Fitting a minibinder to a DUF1801 protein

How can a small helical protein hold a surface that mixes oily side chains with charges of both signs? Nonpolar groups need close packing, while charged groups that give up water need suitable partners in return. The target here is a DUF1801 domain-containing protein from Chitinophagaceae, possibly a single domain of it, and the binder has 90 residues.

Target sequence: MAKLTQEDLLNIFNELKKIISPYRKGNMHPRIDIQGKYDLWAEKEVEVEGRKMDAVYFCGLIIQSSYVGFYFMPVYARPEMKAELAPELVKCLKGKSCFHMKTADKEMMKHVKDAMKKGYDMYKKMGWY

Starting binder: DDEEEREIERLIDKLGPYSLMFWRAFRRLREKRRAGERLSEEEAEDILEDVVEGEPFFNDPGGYGSPDKMNAMRRLARLLIRMIRRLLRR

This is the structural model for those sequences.
């Protein structure tokens, strides 16, 4: 199996960031925005499962040694969301919240776009946005 | 025991928005302990996954972390893992 180069990982990161960054709107802001690390936080006071919080994490991207980690809080917060996501994307999910992204092909990017819309809509309905 | 739970809650409060995974893990462990129940291996593994899911915040908490908060995350994870071990049937 050919390993991903740093250039490959950066390309995957950049393509994912193009999909994620348009959600930087309203209360949703990055707390880190550098090469290889990007995130979005709902900068809003909310009550989450009985605790008052000043912000809620939404998602993030971190270049790792052999993949780009796409951390996606909606699928962690509501595991039933997995049934609504494309199976090809779900196969990338390790643990409860991190998709290990190893490709930037257009089909996979469409699945990420769909996941982002679903997660954003979920956050809006929950009052976390 | 009660002192340990208070320390865990204090650490969770210190972490603020970084703490959802730890809070979920702690609630499940606290419920088991207060009910006098033990964890199955499957339950322990599932709870441990919540603790591990805090790792991205632990290593680079969105650029907002401080050494103090990173140390708090590490201590909290250790305390929760210790609680898991005690509740797991040996």

All structures and binding outcomes here are computed predictions, not measurements.

At the start, the binder's second helix lies against target Val48, Glu49, Met73 and Tyr76. Its third helix meets target Lys96, Tyr57 and Lys37, and its first touches target Arg51. Every change is made in the binder, and each mutant is built from and compared with the reference, the best design so far, which is initially the starting binder.

If Met21Tyr/Glu49Tyr/Gly63Tyr were adopted, would it be worth keeping for binding purposes?

Result: Not especially; predicted binding barely changes. Binder Tyr21 keeps the methionine's packing on target Met73 and Tyr76 and adds a hydrogen bond to Ser97. Binder Tyr49 touches target Gly95 as well as Lys96, and loop residue Tyr63 hydrogen-bonds to target Asp39. Binder Pro17 loses target Trp41. The added contacts bring no net benefit, and the reference stays.

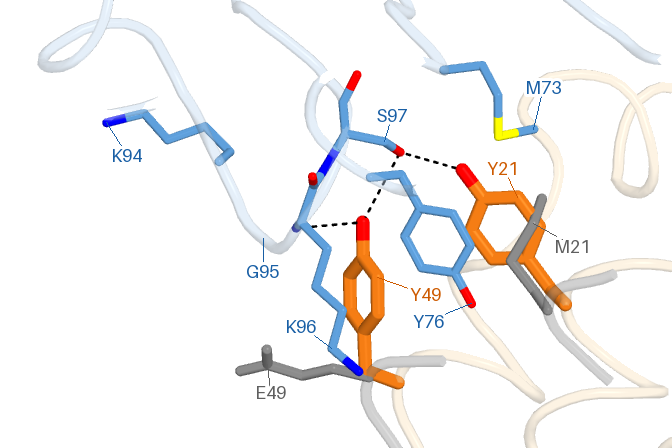
Met21Tyr and Glu49Tyr near target Met73, Tyr76, Lys96 and Ser97, with old side chains gray, new ones orange and target residues blue. The close-ups each come from a single predicted structure, whose polar contacts are dashed; a bond that most other predictions lack is treated as absent in the text.

Does the Leu20Ala/Asp50His/Glu53Asp mutant outperform the reference at binding?

Result: No, it is predicted to underperform. The complex cannot be modelled reliably, so only the old contacts offer clues. Binder Leu20 packs on target Val48 and Tyr76, Asp50 bonds to target Tyr76 and Lys96, and Glu53 to target Ser97 and the Lys96 backbone. Any of these could be disturbed.

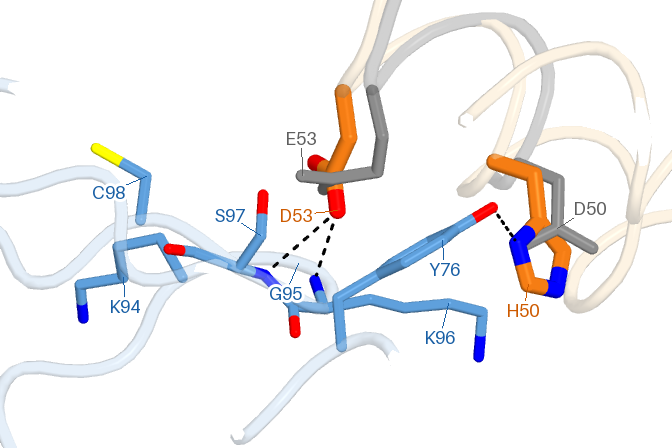
Glu53Asp and Asp50His near target Tyr76, Lys96 and Ser97.

What effect does Asp50Gln have on how well the binder recognises the target?

Result: Predicted recognition suffers, and no dependable binding geometry emerges. In the third helix, binder Asp50 forms a salt bridge with target Lys96 and a hydrogen bond with target Tyr76. Glutamine is longer and neutral, so the short carboxylate probably matters for its charge, its fit or both.

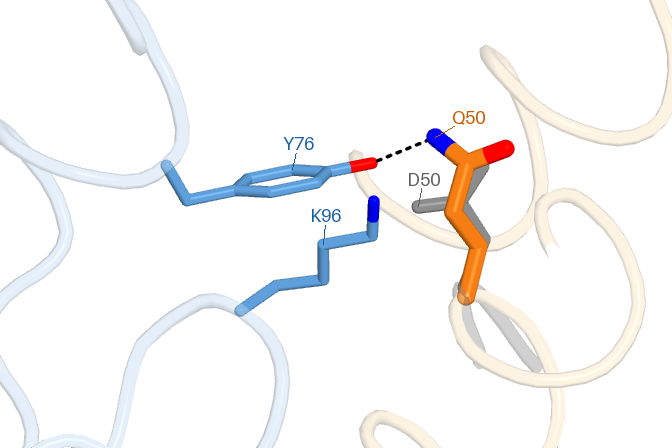
Asp50Gln beside target Tyr76 and Lys96.

Suppose Tyr64Met were present. Would this become a poorer binder?

Result: No, it is modelled as about as good as before. Neither side chain at this loop position touches the target consistently, which may explain the tolerance. Elsewhere, binder Arg27 gains a hydrogen bond to the target Glu49 backbone, while binder Asp60 stops packing on target Lys37.

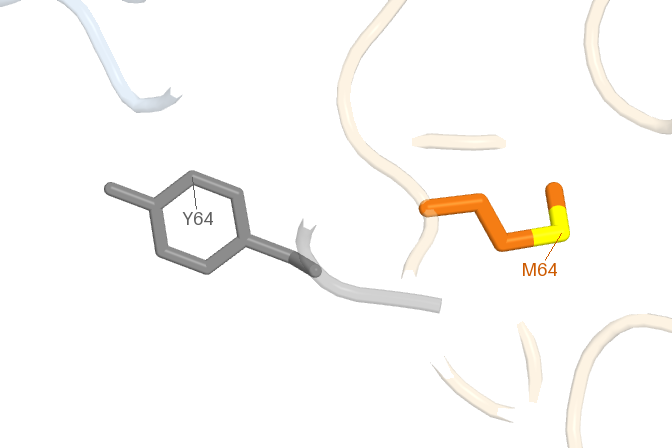
Tyr64Met, with the old binder laid onto the new pose and no target residue near enough to draw.

Would you expect Met21Phe to help the binder engage the target?

Result: No, predicted engagement seems unaffected. From the second helix, phenylalanine covers target Met73 and Tyr76 just as methionine does, and binder Tyr64 now touches target Trp41. The patch appears to accept a flexible chain or a ring, and the reference keeps Met21.

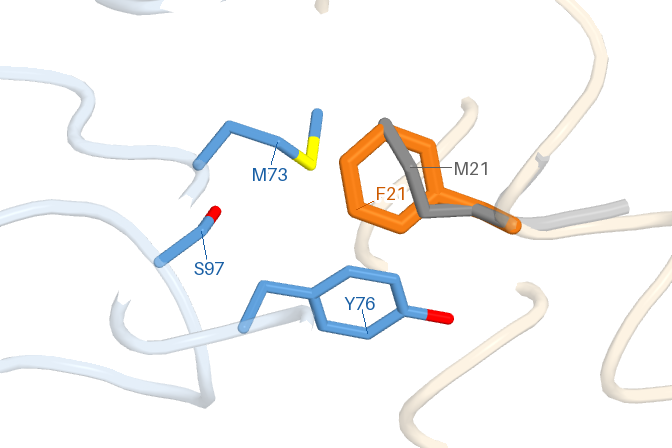
Met21Phe beside target Met73, Tyr76 and Ser97.

If Met21Phe/Gly62Ala/Tyr64Glu were adopted, would it be worth keeping?

Result: Not especially; computed binding hardly moves. Binder Phe21 again packs on target Met73 and Tyr76, Ala62 loses the glycine's faint touch on target Ile32, and Glu64 forms a salt bridge with target Arg31. An ion pair from a loop may add little because water competes for both charges.

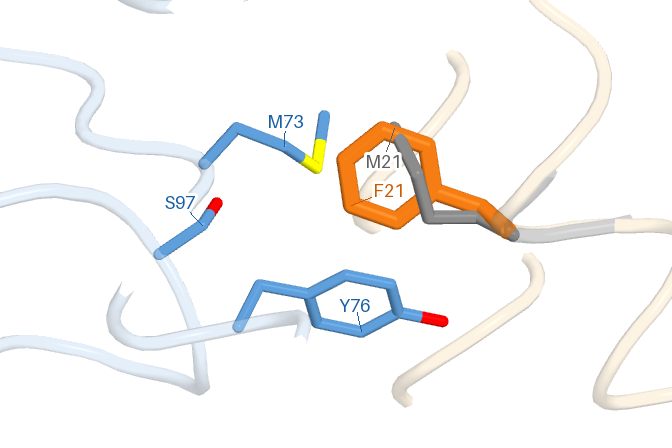
The Met21Phe change of this mutant, with target Met73, Tyr76 and Ser97.

Does the Glu53Asp mutant bind better than the reference?

Result: No, they are predicted to perform alike. The shorter acid gives up the hydrogen bonds to target Ser97 and the Lys96 backbone, and only grazes Ser97. Those bonds look dispensable, which casts more suspicion on the other changes in Leu20Ala/Asp50His/Glu53Asp.

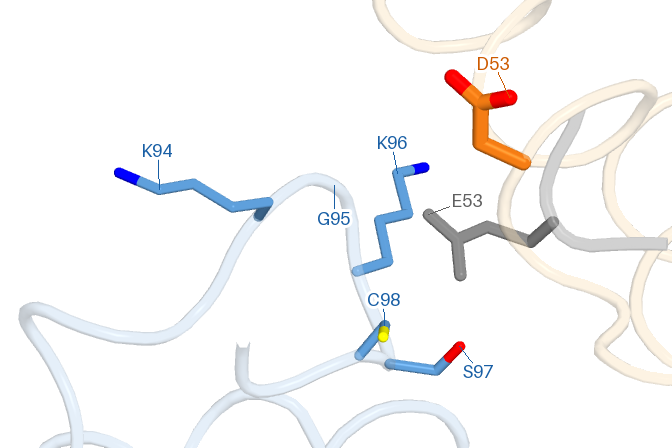
Glu53Asp beside the target stretch from Lys94 to Cys98.

How does Ile12Val affect recognition of the target?

Result: Recognition looks essentially the same in the prediction. Valine is one carbon smaller but still packs against target Arg51 from the first helix, so this contact seems not to demand an exact fit.

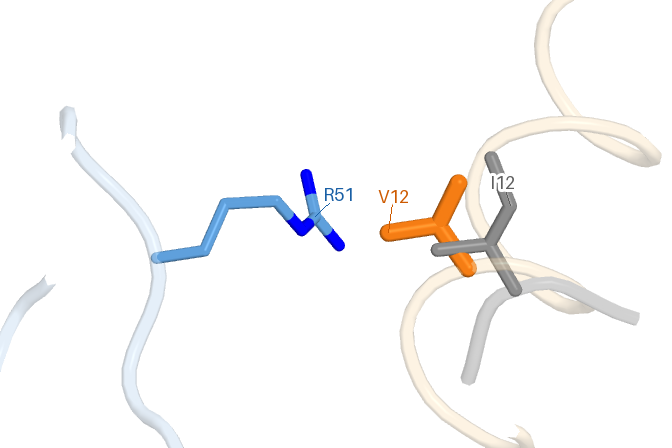
Ile12Val beside target Arg51.

Suppose Arg24Gln/Arg27Glu/Tyr64Trp were present. Would this become a poorer binder?

Result: Yes, a far poorer one by prediction, with no trustworthy model of the complex. In the reference, both second-helix arginines form salt bridges with target Glu49, and Arg24 also hydrogen-bonds to the backbone of target Tyr76 and Ala77. Binder Tyr64 has no lasting partner. Removing both positive charges and placing an acid near target Glu49 is the likely cause, though the changes are not separated here.

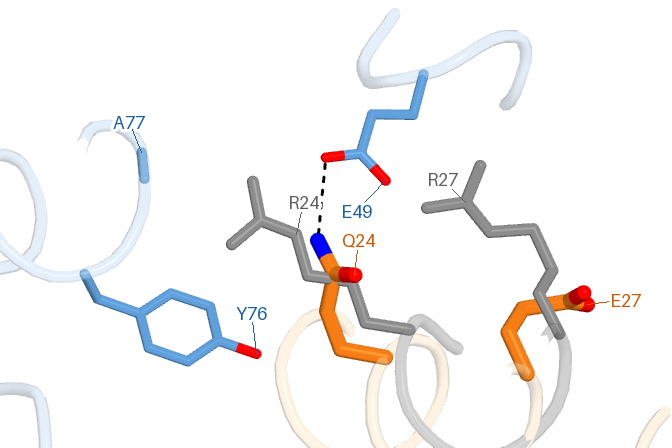
Arg24Gln and Arg27Glu near target Glu49, Tyr76 and Ala77.

Would you expect Tyr64Trp alone to help the binder engage the target?

Result: No, modelled engagement is about the same. The larger ring reaches target Arg31 and Trp41, yet this packing earns nothing evident. Since tryptophan is tolerated, the preceding loss points to the arginine changes.

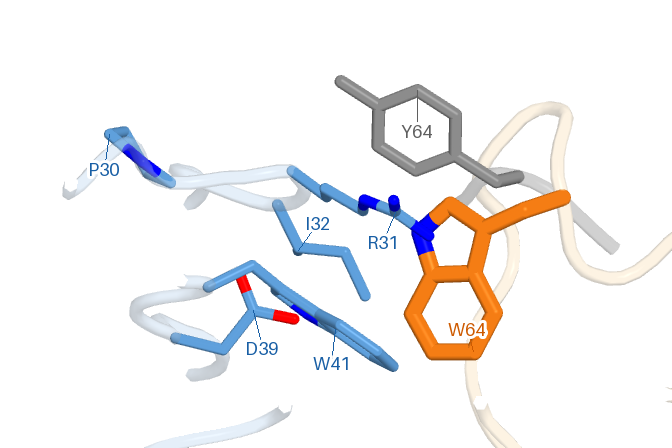
Tyr64Trp near target Arg31, Ile32, Asp39 and Trp41.

If Met21Phe/Glu49Gln/Gly62Ala were adopted, would it be worth keeping?

Result: Yes, predicted binding improves, and this mutant becomes the reference. Binder Phe21 still packs on target Met73 and Tyr76, and Gln49 on target Lys96, as their predecessors do. Ala62, in the third helix, only brushes target Ile32 and Lys37, while binder Tyr64 gains target Trp41. These modest differences do not explain the improvement. Met21Phe alone is neutral and the other changes are never tried singly, so the credit belongs to the combination.

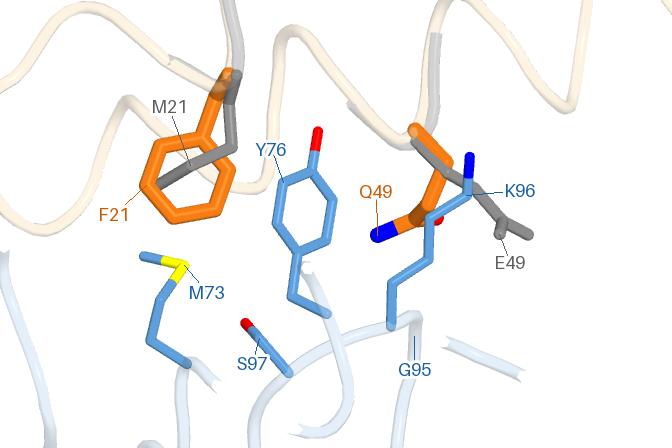
Met21Phe and Glu49Gln near target Met73, Tyr76 and Lys96.

Does the Phe21Val mutant outperform the reference?

Result: No, it underperforms in the prediction. Valine keeps target Tyr76 but loses Met73, and binder Phe57 shifts from target Trp41 toward Met73. Methionine, tyrosine and phenylalanine all span both target residues, so valine is probably too short. Its branching next to the backbone also suits a helix less well.

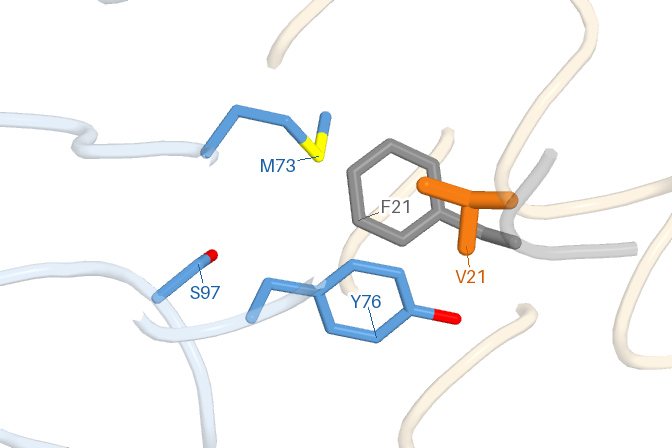
Phe21Val beside target Met73, Tyr76 and Ser97.

What does Leu20Trp do to recognition of the target?

Result: Predicted recognition improves, and Trp20 is carried forward. Leucine at this second-helix position touches target Val48, Glu49 and Tyr76. Tryptophan keeps these, extends to target Val56, Met73, Ala77 and Trp128, and hydrogen-bonds to target Glu49. Binder Arg24 and Pro17 give up some packing. The indole appears to fill a largely nonpolar hollow that leucine leaves partly empty, while offering its NH to a polar neighbour.

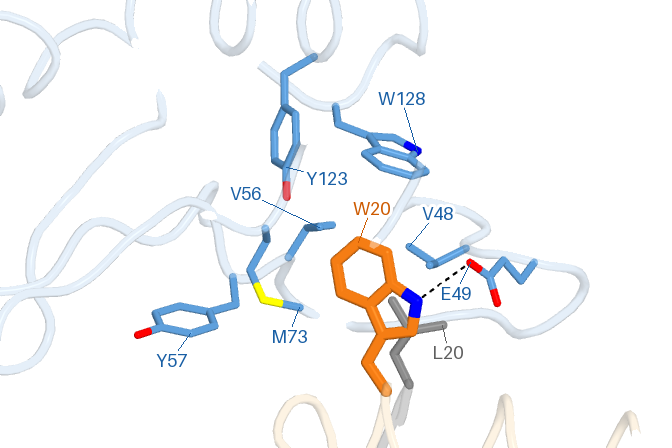
Leu20Trp among target Val48, Glu49, Val56, Met73 and Trp128.

Suppose Arg24Glu were present. Would this become a poorer binder?

Result: Yes, it is computed to be much poorer. The salt bridge with target Glu49 gives way to an approach between like charges, and the hydrogen bonds to the target Tyr76 and Ala77 backbone vanish. Binder Trp20 also loses its bond to target Glu49. An acid and backbone carbonyls call for a positive hydrogen-bond donor, which plausibly explains the earlier Arg24Gln-containing result too.

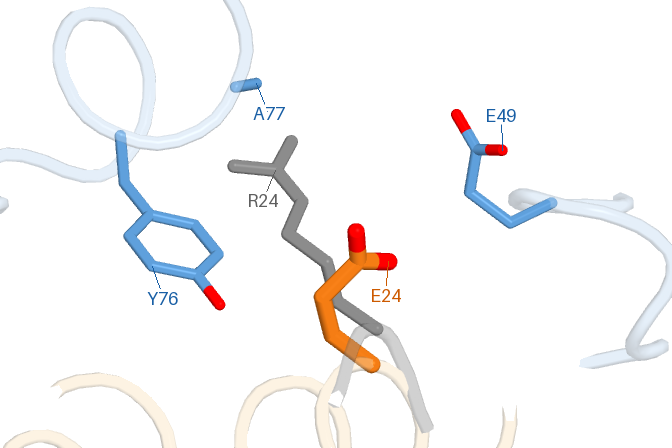
Arg24Glu near target Glu49, Tyr76 and Ala77.

Would you expect Pro61Phe to help the binder engage the target?

Result: Yes, it is predicted to help, and Phe61 joins the reference. Proline here in the third helix has no stable target contact. Phenylalanine settles among target Ile32, Lys37, Asp39, Tyr57, Gly60, Ile62 and Tyr71, and binder Phe57 now reaches target Tyr71. Binder Asp60 trades its salt bridge with target Lys37 for a backbone hydrogen bond. Filling an unused, partly hydrophobic recess probably drives the gain, and removing proline may also ease the helix.

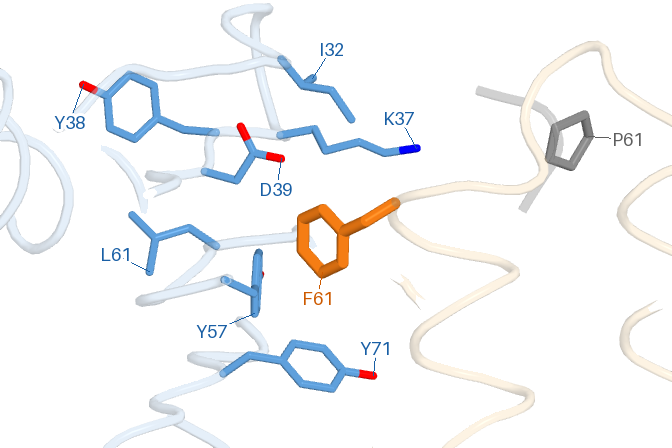
Pro61Phe among target Ile32, Lys37, Asp39, Tyr57 and Tyr71, with the old binder laid onto the new pose.

If Glu9Gln/Phe21Leu/Pro56Tyr were adopted, would it be worth keeping?

Result: Not especially; predicted binding is little altered. Binder Leu21 loses target Ser97 but still spans Met73 and Tyr76, consistent with reach mattering more than aromaticity. Gln9 drops a marginal first-helix contact with target Arg51, and Tyr56, like proline, only skims target Tyr71. Binder Asp13 loses its salt bridge with target Arg51 at no evident net cost.

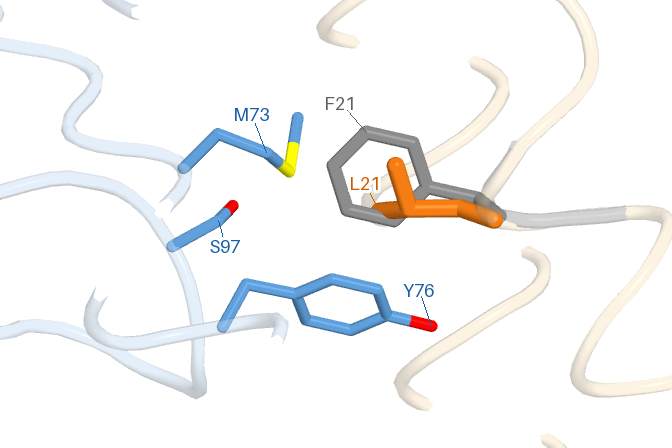
The Phe21Leu change, with target Met73, Tyr76 and Ser97.

Does the Ile12Leu mutant outperform the reference?

Result: No, they are expected to bind alike. Leucine packs on target Arg51 as isoleucine does, and binder Glu9 gains a salt bridge and a backbone hydrogen bond with that arginine. As with valine, this spot appears indifferent to the exact aliphatic shape.

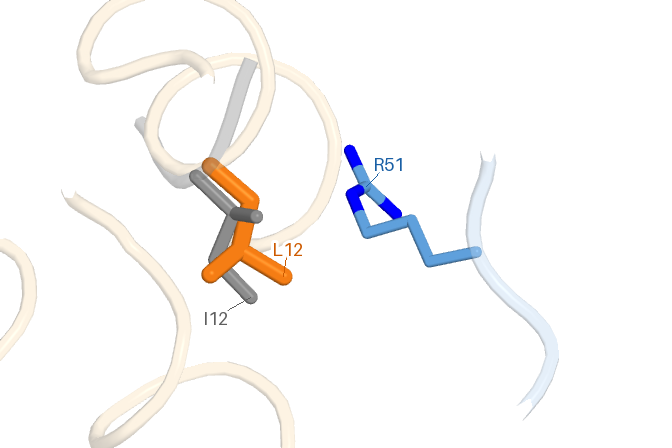
Ile12Leu beside target Arg51.

How does Asp50Phe affect recognition of the target?

Result: Predicted recognition suffers badly. The ring still packs on target Tyr76 and Lys96 but cannot supply the hydrogen bond or the salt bridge, and binder Asp46 loses its backbone hydrogen bond to target Lys96. Together with the glutamine result, this suggests that packing cannot substitute for the carboxylate.

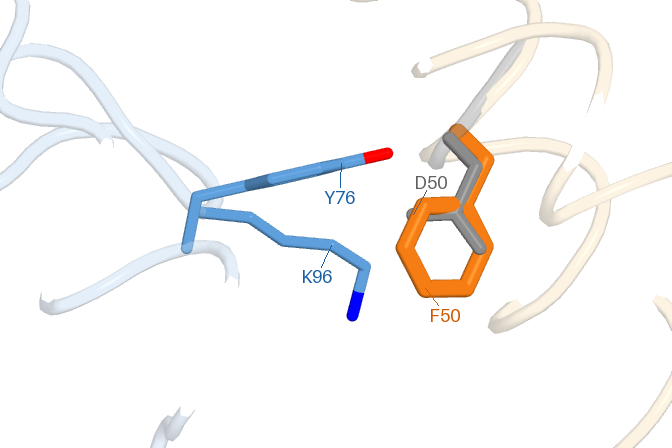
Asp50Phe beside target Tyr76 and Lys96.

Suppose Glu9Ala/Phe21Ile/Phe57Tyr were present. Would this become a poorer binder?

Result: Yes, the prediction is for a far poorer one. Binder Ala9 loses a faint contact with target Arg51, Ile21 keeps target Met73 and Tyr76 but not Ser97, and the binder's new Tyr57 packs on target Tyr57 and Tyr71 as before. Binder Asp50 loses its hydrogen bond to target Tyr76. The contacts hardly account for so large a drop. Isoleucine's valine-like branching or a poorly accommodated tyrosine hydroxyl could contribute, but neither is tested alone.

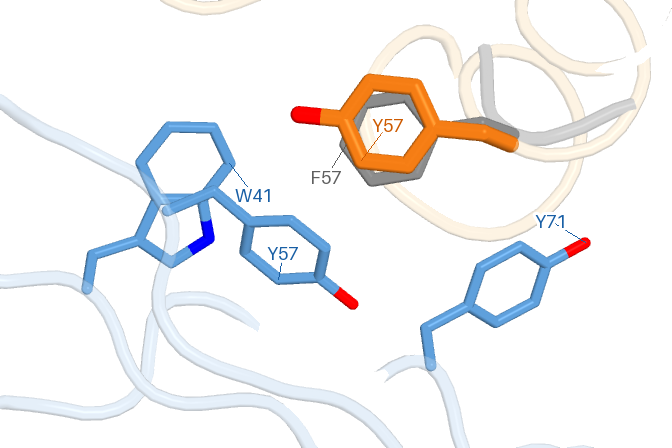
The binder's Phe57Tyr change near target Trp41, Tyr57 and Tyr71.

The best design overall is Leu20Trp/Met21Phe/Glu49Gln/Pro61Phe/Gly62Ala, predicted to bind far better than the starting binder, with a confidently modelled interface.

Final binder: DDEEEREIERLIDKLGPYSWFFWRAFRRLREKRRAGERLSEEEAEDILQDVVEGEPFFNDFAGYGSPDKMNAMRRLARLLIRMIRRLLRR

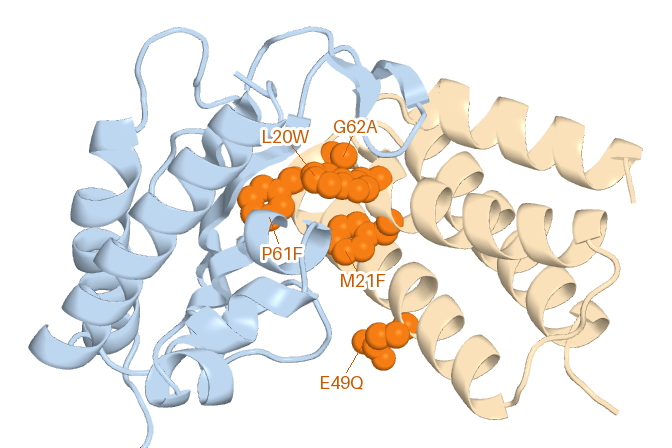
The whole final complex, with the target pale blue, the binder pale orange and side chains that differ from the start as orange spheres.

The predictions favor large aromatic side chains at two binder positions: tryptophan at 20, in the hollow lined by target Val48, Val56, Met73 and Trp128, and phenylalanine at 61, among target Ile32, Tyr57, Ile62 and Tyr71. Position 21 suits a mostly nonpolar side chain long enough to span target Met73 and Tyr76. Binder Gln49 and Ala62 are supported only in combination with Phe21.

They also favor keeping two charged anchors, binder Arg24 against target Glu49 and the Tyr76 and Ala77 backbone, and binder Asp50 against target Lys96 and Tyr76. Binder Arg27 and Phe57 are prudent to retain, though neither is changed alone. Binder positions 12, 53 and 64 tolerate the single changes tried, and extra contacts from the loop at 64 bring no predicted gain by themselves. The features to avoid are an acid facing target Glu49, a neutral replacement for binder Asp50, and valine, or possibly isoleucine, at binder position 21.